Interviewer: The target is an MD-2-related lipid-recognition domain-containing protein from Schizophora: MRGFFVYYLKILWAFLVINESIASVTKLSPENVYKKILSLRSLPFEDCGSLYNVNYLNIESCSKVPCSMTRNSTVKVTVLFDDNGNGVSFLKHEVRWVFTYLKTKAAISPDPCDGDHNCILNVNESKSYWANIYVNPTLPVMRGSMLWEAKDENNKNLICFEVPVVITE

The starting design is a 75-residue minibinder: SLRKFVKRYLKRAYRKLIRILRKQKRYLIKFFRKKNKKLGLSKKINRDPINVLKKYFKNLFKKYYKKYKMLIKLV

Predicted starting complex, target first:
Amino acid sequence: MRGFFVYYLKILWAFLVINESIASVTKLSPENVYKKILSLRSLPFEDCGSLYNVNYLNIESCSKVPCSMTRNSTVKVTVLFDDNGNGVSFLKHEVRWVFTYLKTKAAISPDPCDGDHNCILNVNESKSYWANIYVNPTLPVMRGSMLWEAKDENNKNLICFEVPVVITE
Amino acid sequence: SLRKFVKRYLKRAYRKLIRILRKQKRYLIKFFRKKNKKLGLSKKINRDPINVLKKYFKNLFKKYYKKYKMLIKLV
């Protein structure tokens, strides 16, 4: 009797979970459906503690990870995220190449926070940033990662994501 | 049997979901085009949105059915 009851509860729980998952997706607003499609089309990345929601990542000429990064080339990276409506007085983007024995800064252009990008917003809305990242020819031809951090005045990561890469000739 | 019932239930839920998406297709595509323009995103992101969602939900329902089968085995 107890084993039969536990078995029945597991089945009921499975049905409830399935129904909740279906309902939560099918009742979403057009905005949430849009974000779902963005997430499905996004390049896979590891979130390393972002306070904002990173919704979408695209790296030019990269359809799967690890991304092949040709030396002496420039790749465009586009990030879509939601700010949380809390104000920040400072936002600094830092992009680094991470290898087993080396962490080195990536050259980015333009600065995502120049006057036209309006990096500091006190609005609860989705934002899109982009930058061109130069693959310096001095980088080792090996597997590593690209680490993107955007830090506030308290050195907190509002955005933090990491993508596996392979530096190629 | 209970397995057959769950499998039929999942298939009906999937078909209902796809019907809803198809009814909203034109509205969703129009909304997505406006959002992409505003955010400066490529048109390719919203290419074939119903097919993307169909594949996602099909795989999701397969995953739930696998979990259901594993839960039954734990008895």
């Amino acid at each position: 009797m107890r084993g039969f009851f536990v078995y029945y509860l597991k089945i009921l729980w499975a049905f409830l979970v399935i129904n909740e998952s279906i309902a939560s997706v099918t009742k979403l607003s057009p905005e949430n459906v849009y974000k779902k499609i963005l997430s499905l089309r996004s390049l896979p990345f590891e979130d390393c503690g972002s306070l904002y929601n990173v919704n979408y990542l695209n790296i030019e000429s990269c359809s799967k990870v690890p991304c092949s990064m040709t030396r002496n080339s420039t790749v465009k990276v586009t990030v879509l995220f939601d700010d949380n409506g809390n104000g920040v007085s400072f936002l600094k983007h830092e992009v680094r190449w991470v290898f087993t024995y080396l962490k080195t800064k990536a050259a980015i252009s333009p600065d995502p926070c120049d006057g036209d990008h309006n990096c500091i917003l006190n609005v609860n809305e989705s934002k899109s940033y982009w930058a061109n990242i130069y693959v310096n020819p001095t980088l080792p031809v090996m597997r590593g990662s690209m680490l993107w951090e955007a830090k506030d005045e308290n050195n907190k990561n509002l955005i933090c994501f990491e993508v596996p890469v392979v530096i190629t000739e | 049997s209970l397995r057959k019932f769950v499998k039929r239930y999942l298939k009906r839920a999937y078909r209902k979901l796809i019907r809803i998406l198809r009814k909203q297709k034109r509205y969703l595509i129009k909304f997505f085009r406006k959002k992409n323009k505003k955010l400066g995103l490529s048109k390719k992101i919203n290419r074939d949105p119903i097919n993307v969602l169909k594949k996602y939900f099909k795989n999701l329902f397969k995953k739930y059915y696998k979990k259901y089968k594993m839960l039954i085995k734990l008895v």

Where do they meet?

Designer: The binder's two helices lie along the target's largely helical N-terminal region and reach strand residues Y56, L80 and S128. All structures and binding changes here are computed, not measured.

Interviewer: Take N36Q/L39M/F57Y/F61N. N36 hydrogen-bonds to target Y34, L39 touches target Y34 and L80, F57 meets target V25, and F61 has no stable partner. Is binding gained or reduced?

Designer: Neither, as predicted, so the parent stays. The binder shifts, Q36 loses the hydrogen bond, and M39 lies against target L80 and S126 to S128. Gains and losses may cancel.

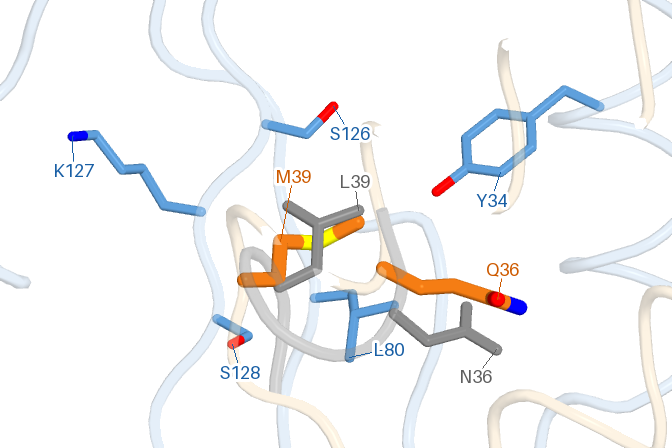
L39M and N36Q near target Y34, L80 and S128, with old side chains gray, new ones orange and target residues blue. Only one of the repeated predictions is pictured each time, with dashes for its possible hydrogen bonds; only those that persist from model to model count as bonds in the text.

Interviewer: Is F57L, at that target V25 contact, worth synthesizing for tighter binding?

Designer: Probably not; predicted binding is unchanged. Leucine only grazes target V25, suggesting the ring adds little.

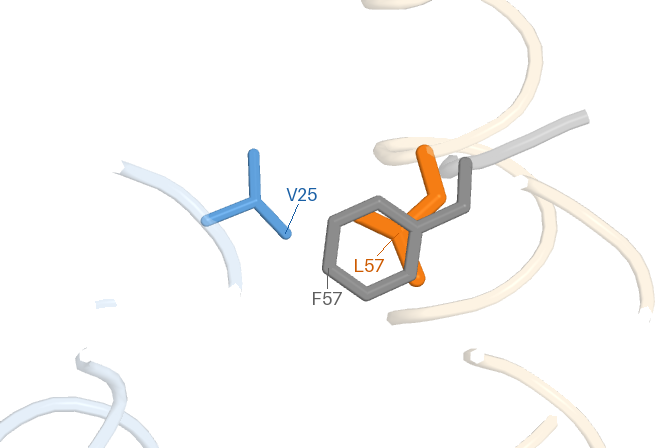
F57L beside target V25.

Interviewer: In Y9F/F32Y/K35N/P49D, Y9 hydrogen-bonds to target N19, F32 and P49 lie by target I37, and K35 pairs with target E31. Would it help or hurt?

Designer: Neither, in the model. The pose moves and both polar links go, but a salt bridge from D49 to target R41 may compensate.

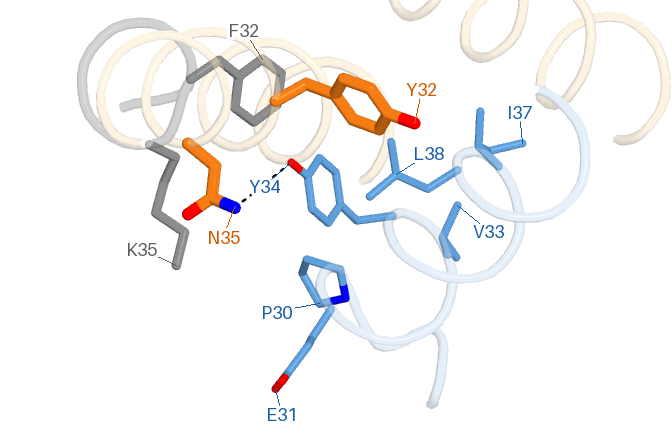
F32Y and K35N near target E31, Y34 and I37.

Interviewer: F57E puts a charge by target V25. Does binding rise or fall?

Designer: It is predicted to hold. Glutamate finds no partner, and the binder resettles with V6 against target I11. F57 looks dispensable.

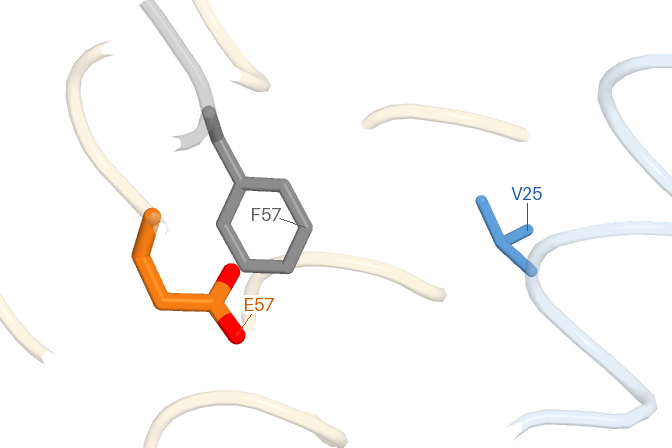
F57E beside target V25.

Interviewer: Y9E/N36H/N46K/L53M changes the hydrogen-bond partners of target N19 and Y34, the marginal N46, and L53 on target I37. Is it worth making?

Designer: Probably not; modelled binding is similar. In a shifted pose, H36 keeps the bond to target Y34 and M53 covers target V33, K36 and I37. Methionine plausibly preserves leucine's hydrophobic role.

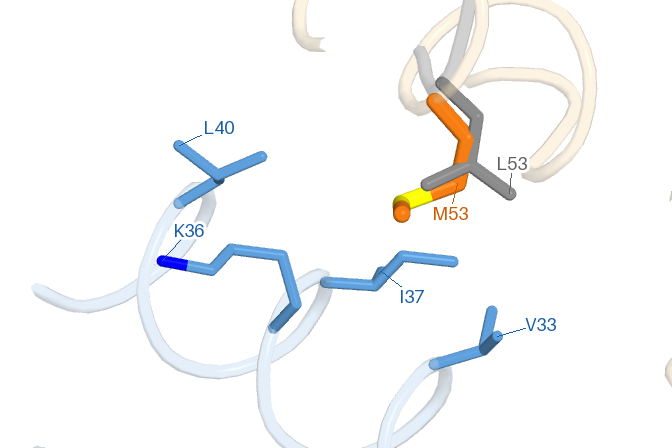
L53M among target V33, K36, I37 and L40.

Interviewer: Would F61L, at a position without lasting contact, help or hurt?

Designer: Neither, by prediction. The pose changes, but leucine also stays off the target, which may be why it matters little.

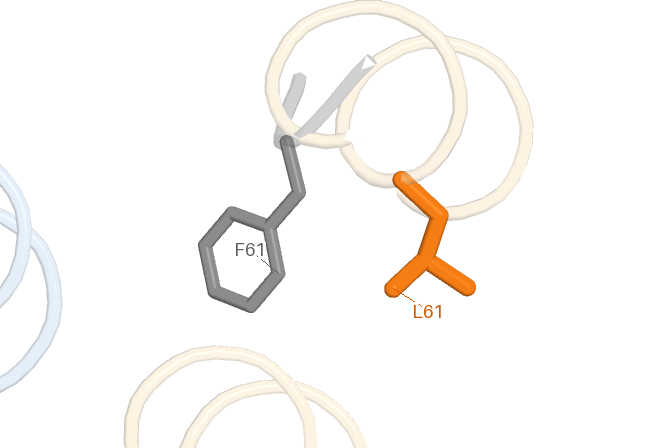
F61L, with the old binder laid onto the new pose.

Interviewer: In L28I/F31S/L53V/L71E, binder L28 and F31 cover target P30, L53 meets target I37, and L71 meets target W13. Is binding gained or reduced?

Designer: Reduced, the model says. The binder moves, V53 just brushes target V33, and the other three lose contact. Lost hydrophobic packing is the likely cause, though no single edit can be blamed.

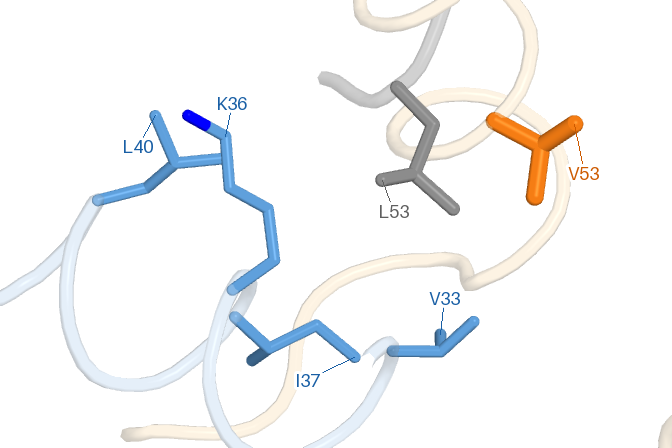
L53V near target V33, K36, I37 and L40.

Interviewer: Q24 has no persistent target contact. Is Q24N worth synthesizing?

Designer: Likely yes; predicted binding improves, and this becomes the parent. N24 has no partner either. Elsewhere L10, L17 and L41 gain contacts while others disappear, so the contacts don't clearly explain the improvement.

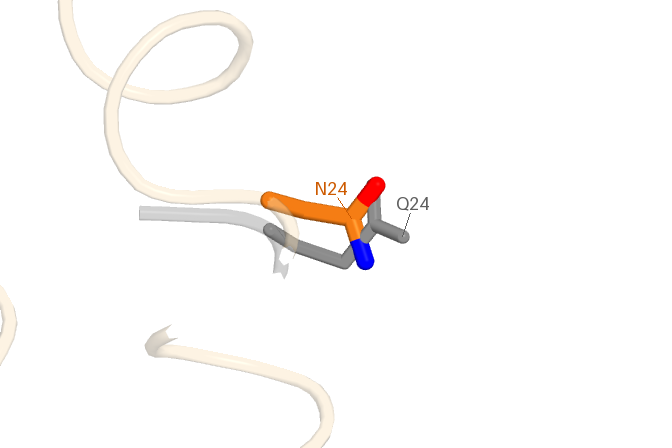
Q24N, with no target residue close enough to draw.

Interviewer: Consider Y9E/V52Y/Y64F/L74F. Y9 touches target I18, V52 touches target L40, Y64 hydrogen-bonds to target S24, and L74 is free. Help or hurt?

Designer: It is predicted to hurt. Y52 additionally reaches target R41, but F64 lacks the hydroxyl that bonded to target S24. That loss or the bulk at 52 could be responsible.

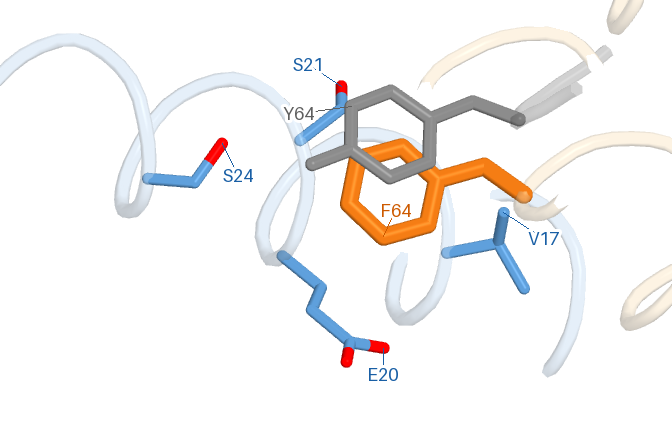
Y64F near target E20, S21 and S24.

Interviewer: L53A trims the leucine on target I37. Does binding strengthen or weaken?

Designer: It weakens in the prediction. Alanine loses target I37 and only skims target V33. This pose seems to need a long hydrophobic side chain here, consistent with the methionine and valine designs.

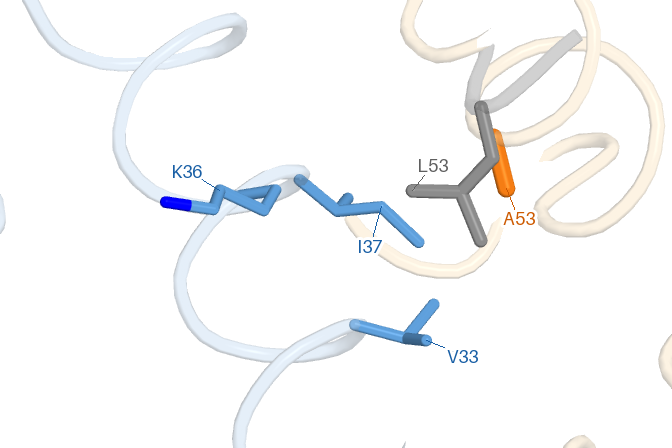
L53A near target V33, K36 and I37.

Interviewer: In A13K/F31W/P49L/V52A, A13 and P49 hardly reach the target, F31 covers target P30 and E31, and V52 meets target L40. Is it worth making?

Designer: Likely yes; predicted binding is far better, making this the parent. In a new pose, K13 lies along target I18 and I22 and hydrogen-bonds to target N19. W31 adds target Y34, L49 meets target L38 and R41, and A52 also touches that arginine. Longer side chains at 13 and 49 may fill unused space, but neither is tested alone.

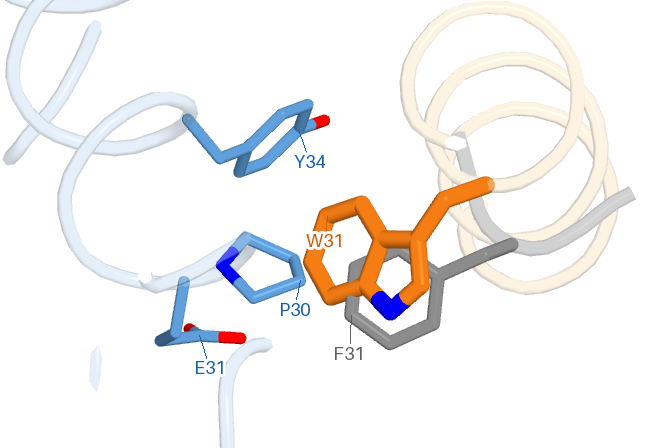
F31W near target P30, E31 and Y34, with the old binder laid onto the new pose.

Interviewer: Would W31F, shrinking the ring on target P30, E31 and Y34, help or hurt?

Designer: Neither is expected. Phenylalanine gives up only target Y34, so the previous gain apparently doesn't require tryptophan.

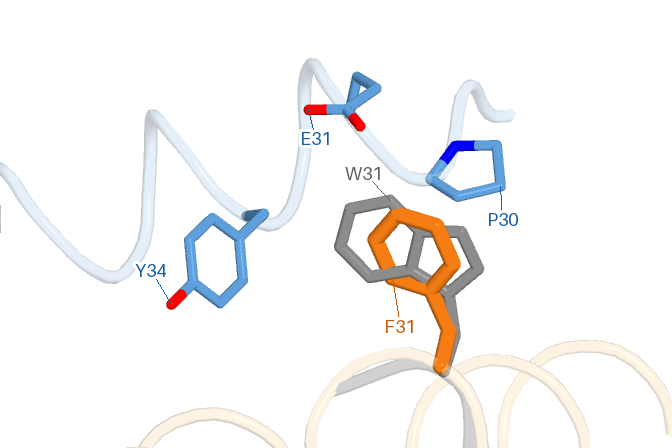
W31F near target P30, E31 and Y34.

Interviewer: L21 rests on target V25. Is binding gained or reduced with L21G?

Designer: It is computed to be unchanged. Glycine scarcely reaches target V25, but I20 and Y64 also cover that residue, perhaps making leucine redundant.

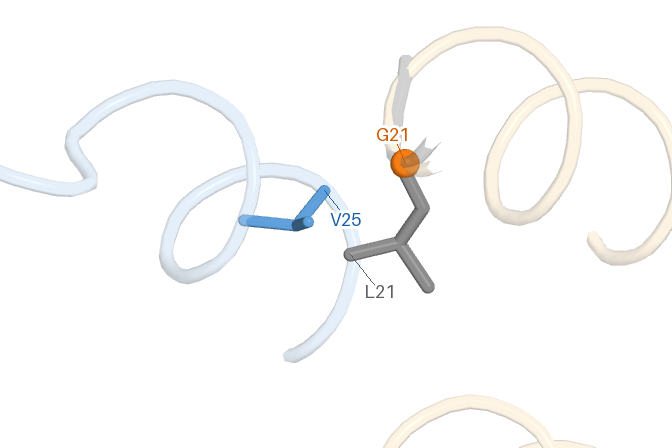
L21G beside target V25.

Interviewer: In L10I/N24Q/L28F/K67I, L10 touches target A14, F15 and I18, N24 bonds to target V25's backbone, L28 covers target P30 and V33, and K67 bonds to target S21. Worth synthesizing?

Designer: Probably not; predicted affinity holds level. Q24 adds a bond to target T26's backbone and F28 spreads further, while I10 and I67 make only glancing contact. These may offset each other.

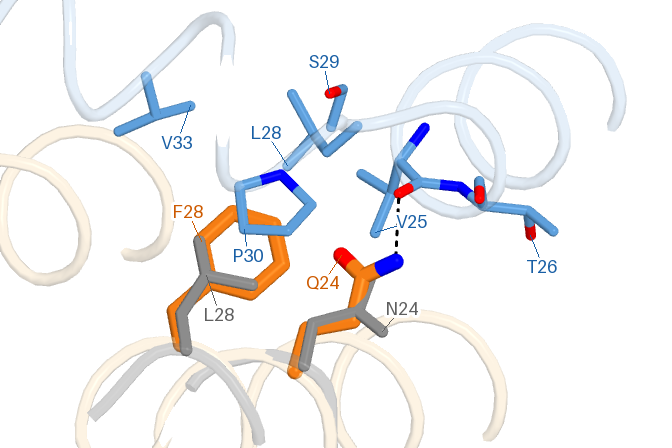
L28F and N24Q near target V25, T26, P30 and V33.

Interviewer: I20 sits against target V25. Would I20F help or hurt?

Designer: Neither, in the model. The ring meets target I22 and T26 instead, apparently an even trade.

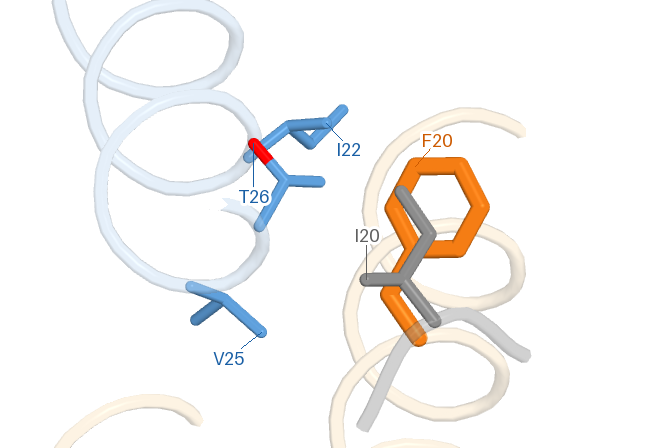
I20F near target I22, V25 and T26.

Interviewer: L74 now touches target K10 and W13. Does L74I raise or lower binding?

Designer: Predicted binding stays put. Isoleucine keeps only target K10. M70 and L71 also cover target W13, which may cushion the loss.

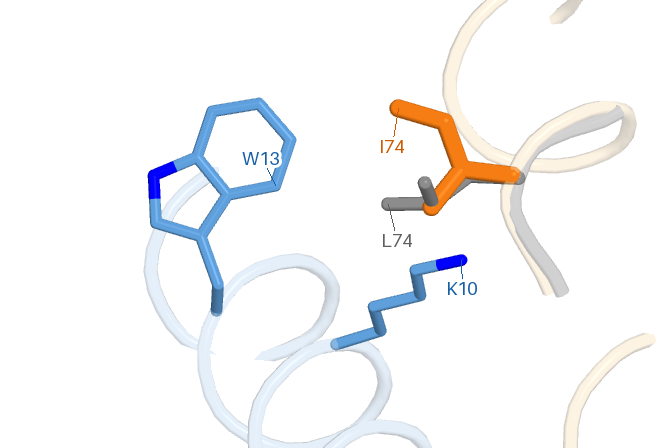
L74I near target K10 and W13.

Interviewer: L39 lies between target Y34, L80 and the S126 to S128 strand. Is L39Q worth making?

Designer: Probably not; no change in binding is expected. Glutamine leaves target Y34 and L80 but adds hydrogen bonds to target S126 and S128, so polar contacts seem able to replace packing here.

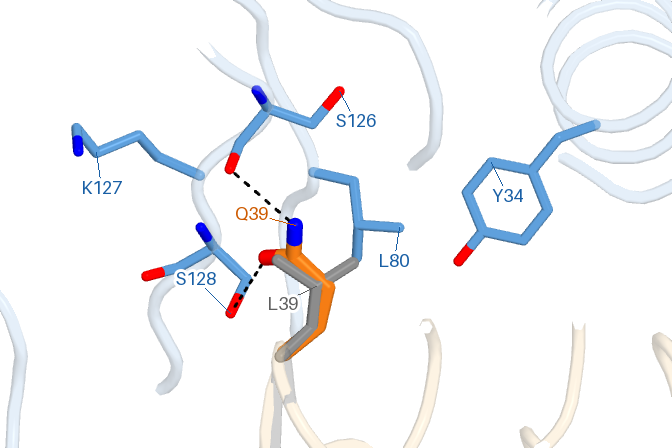
L39Q among target Y34, L80, S126 and S128.

Interviewer: In V6Y/N24T/L49I/L71E, V6 touches target I11 and F15, N24 bonds to target V25, L49 meets target L38 and R41, and L71 covers target W13, A14, V17 and I18. Help or hurt?

Designer: Neither, by prediction. Y6 adds target Y8, perhaps balancing the losses: T24 drops the hydrogen bond, I49 leaves target R41, and E71 leaves target W13.

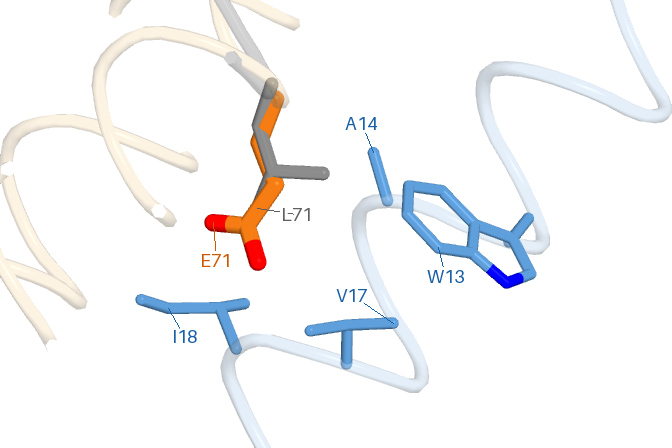
L71E near target W13, A14, V17 and I18.

Interviewer: Which design is best overall?

Designer: The one carrying Q24N and A13K/F31W/P49L/V52A, predicted to bind far better than the start, with a confidently modelled interface: SLRKFVKRYLKRKYRKLIRILRKNKRYLIKWFRKKNKKLGLSKKINRDLINALKKYFKNLFKKYYKKYKMLIKLV

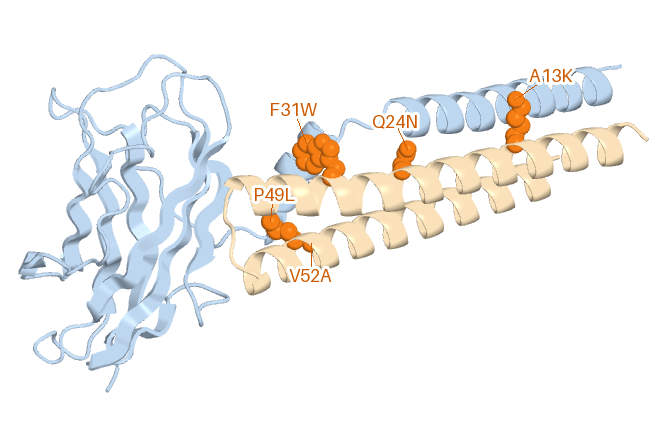
The final complex, target pale blue and binder pale orange, with side chains that differ from the start as orange spheres.

Interviewer: What does this target want from a binder?

Designer: The predictions favor a long hydrophobic face. Binder V6, L10 and L71 cover the target helix from I11 to I18, while binder L28 and aromatic rings at 31 and 32 cover target P30, V33, Y34 and I37. They favor asparagine over glutamine at 24 in the starting pose and, as a group, lysine at 13, leucine at 49 and alanine at 52. Polar links line that face, including K35 to target E31 and D48 to target R41. Position 31 accepts phenylalanine or tryptophan, and 39 leucine or glutamine.

They disfavor stripping several hydrophobic contacts at once, or shortening L53 while it rests on target I37. Extra bulk alone, as at 20, brings no predicted gain.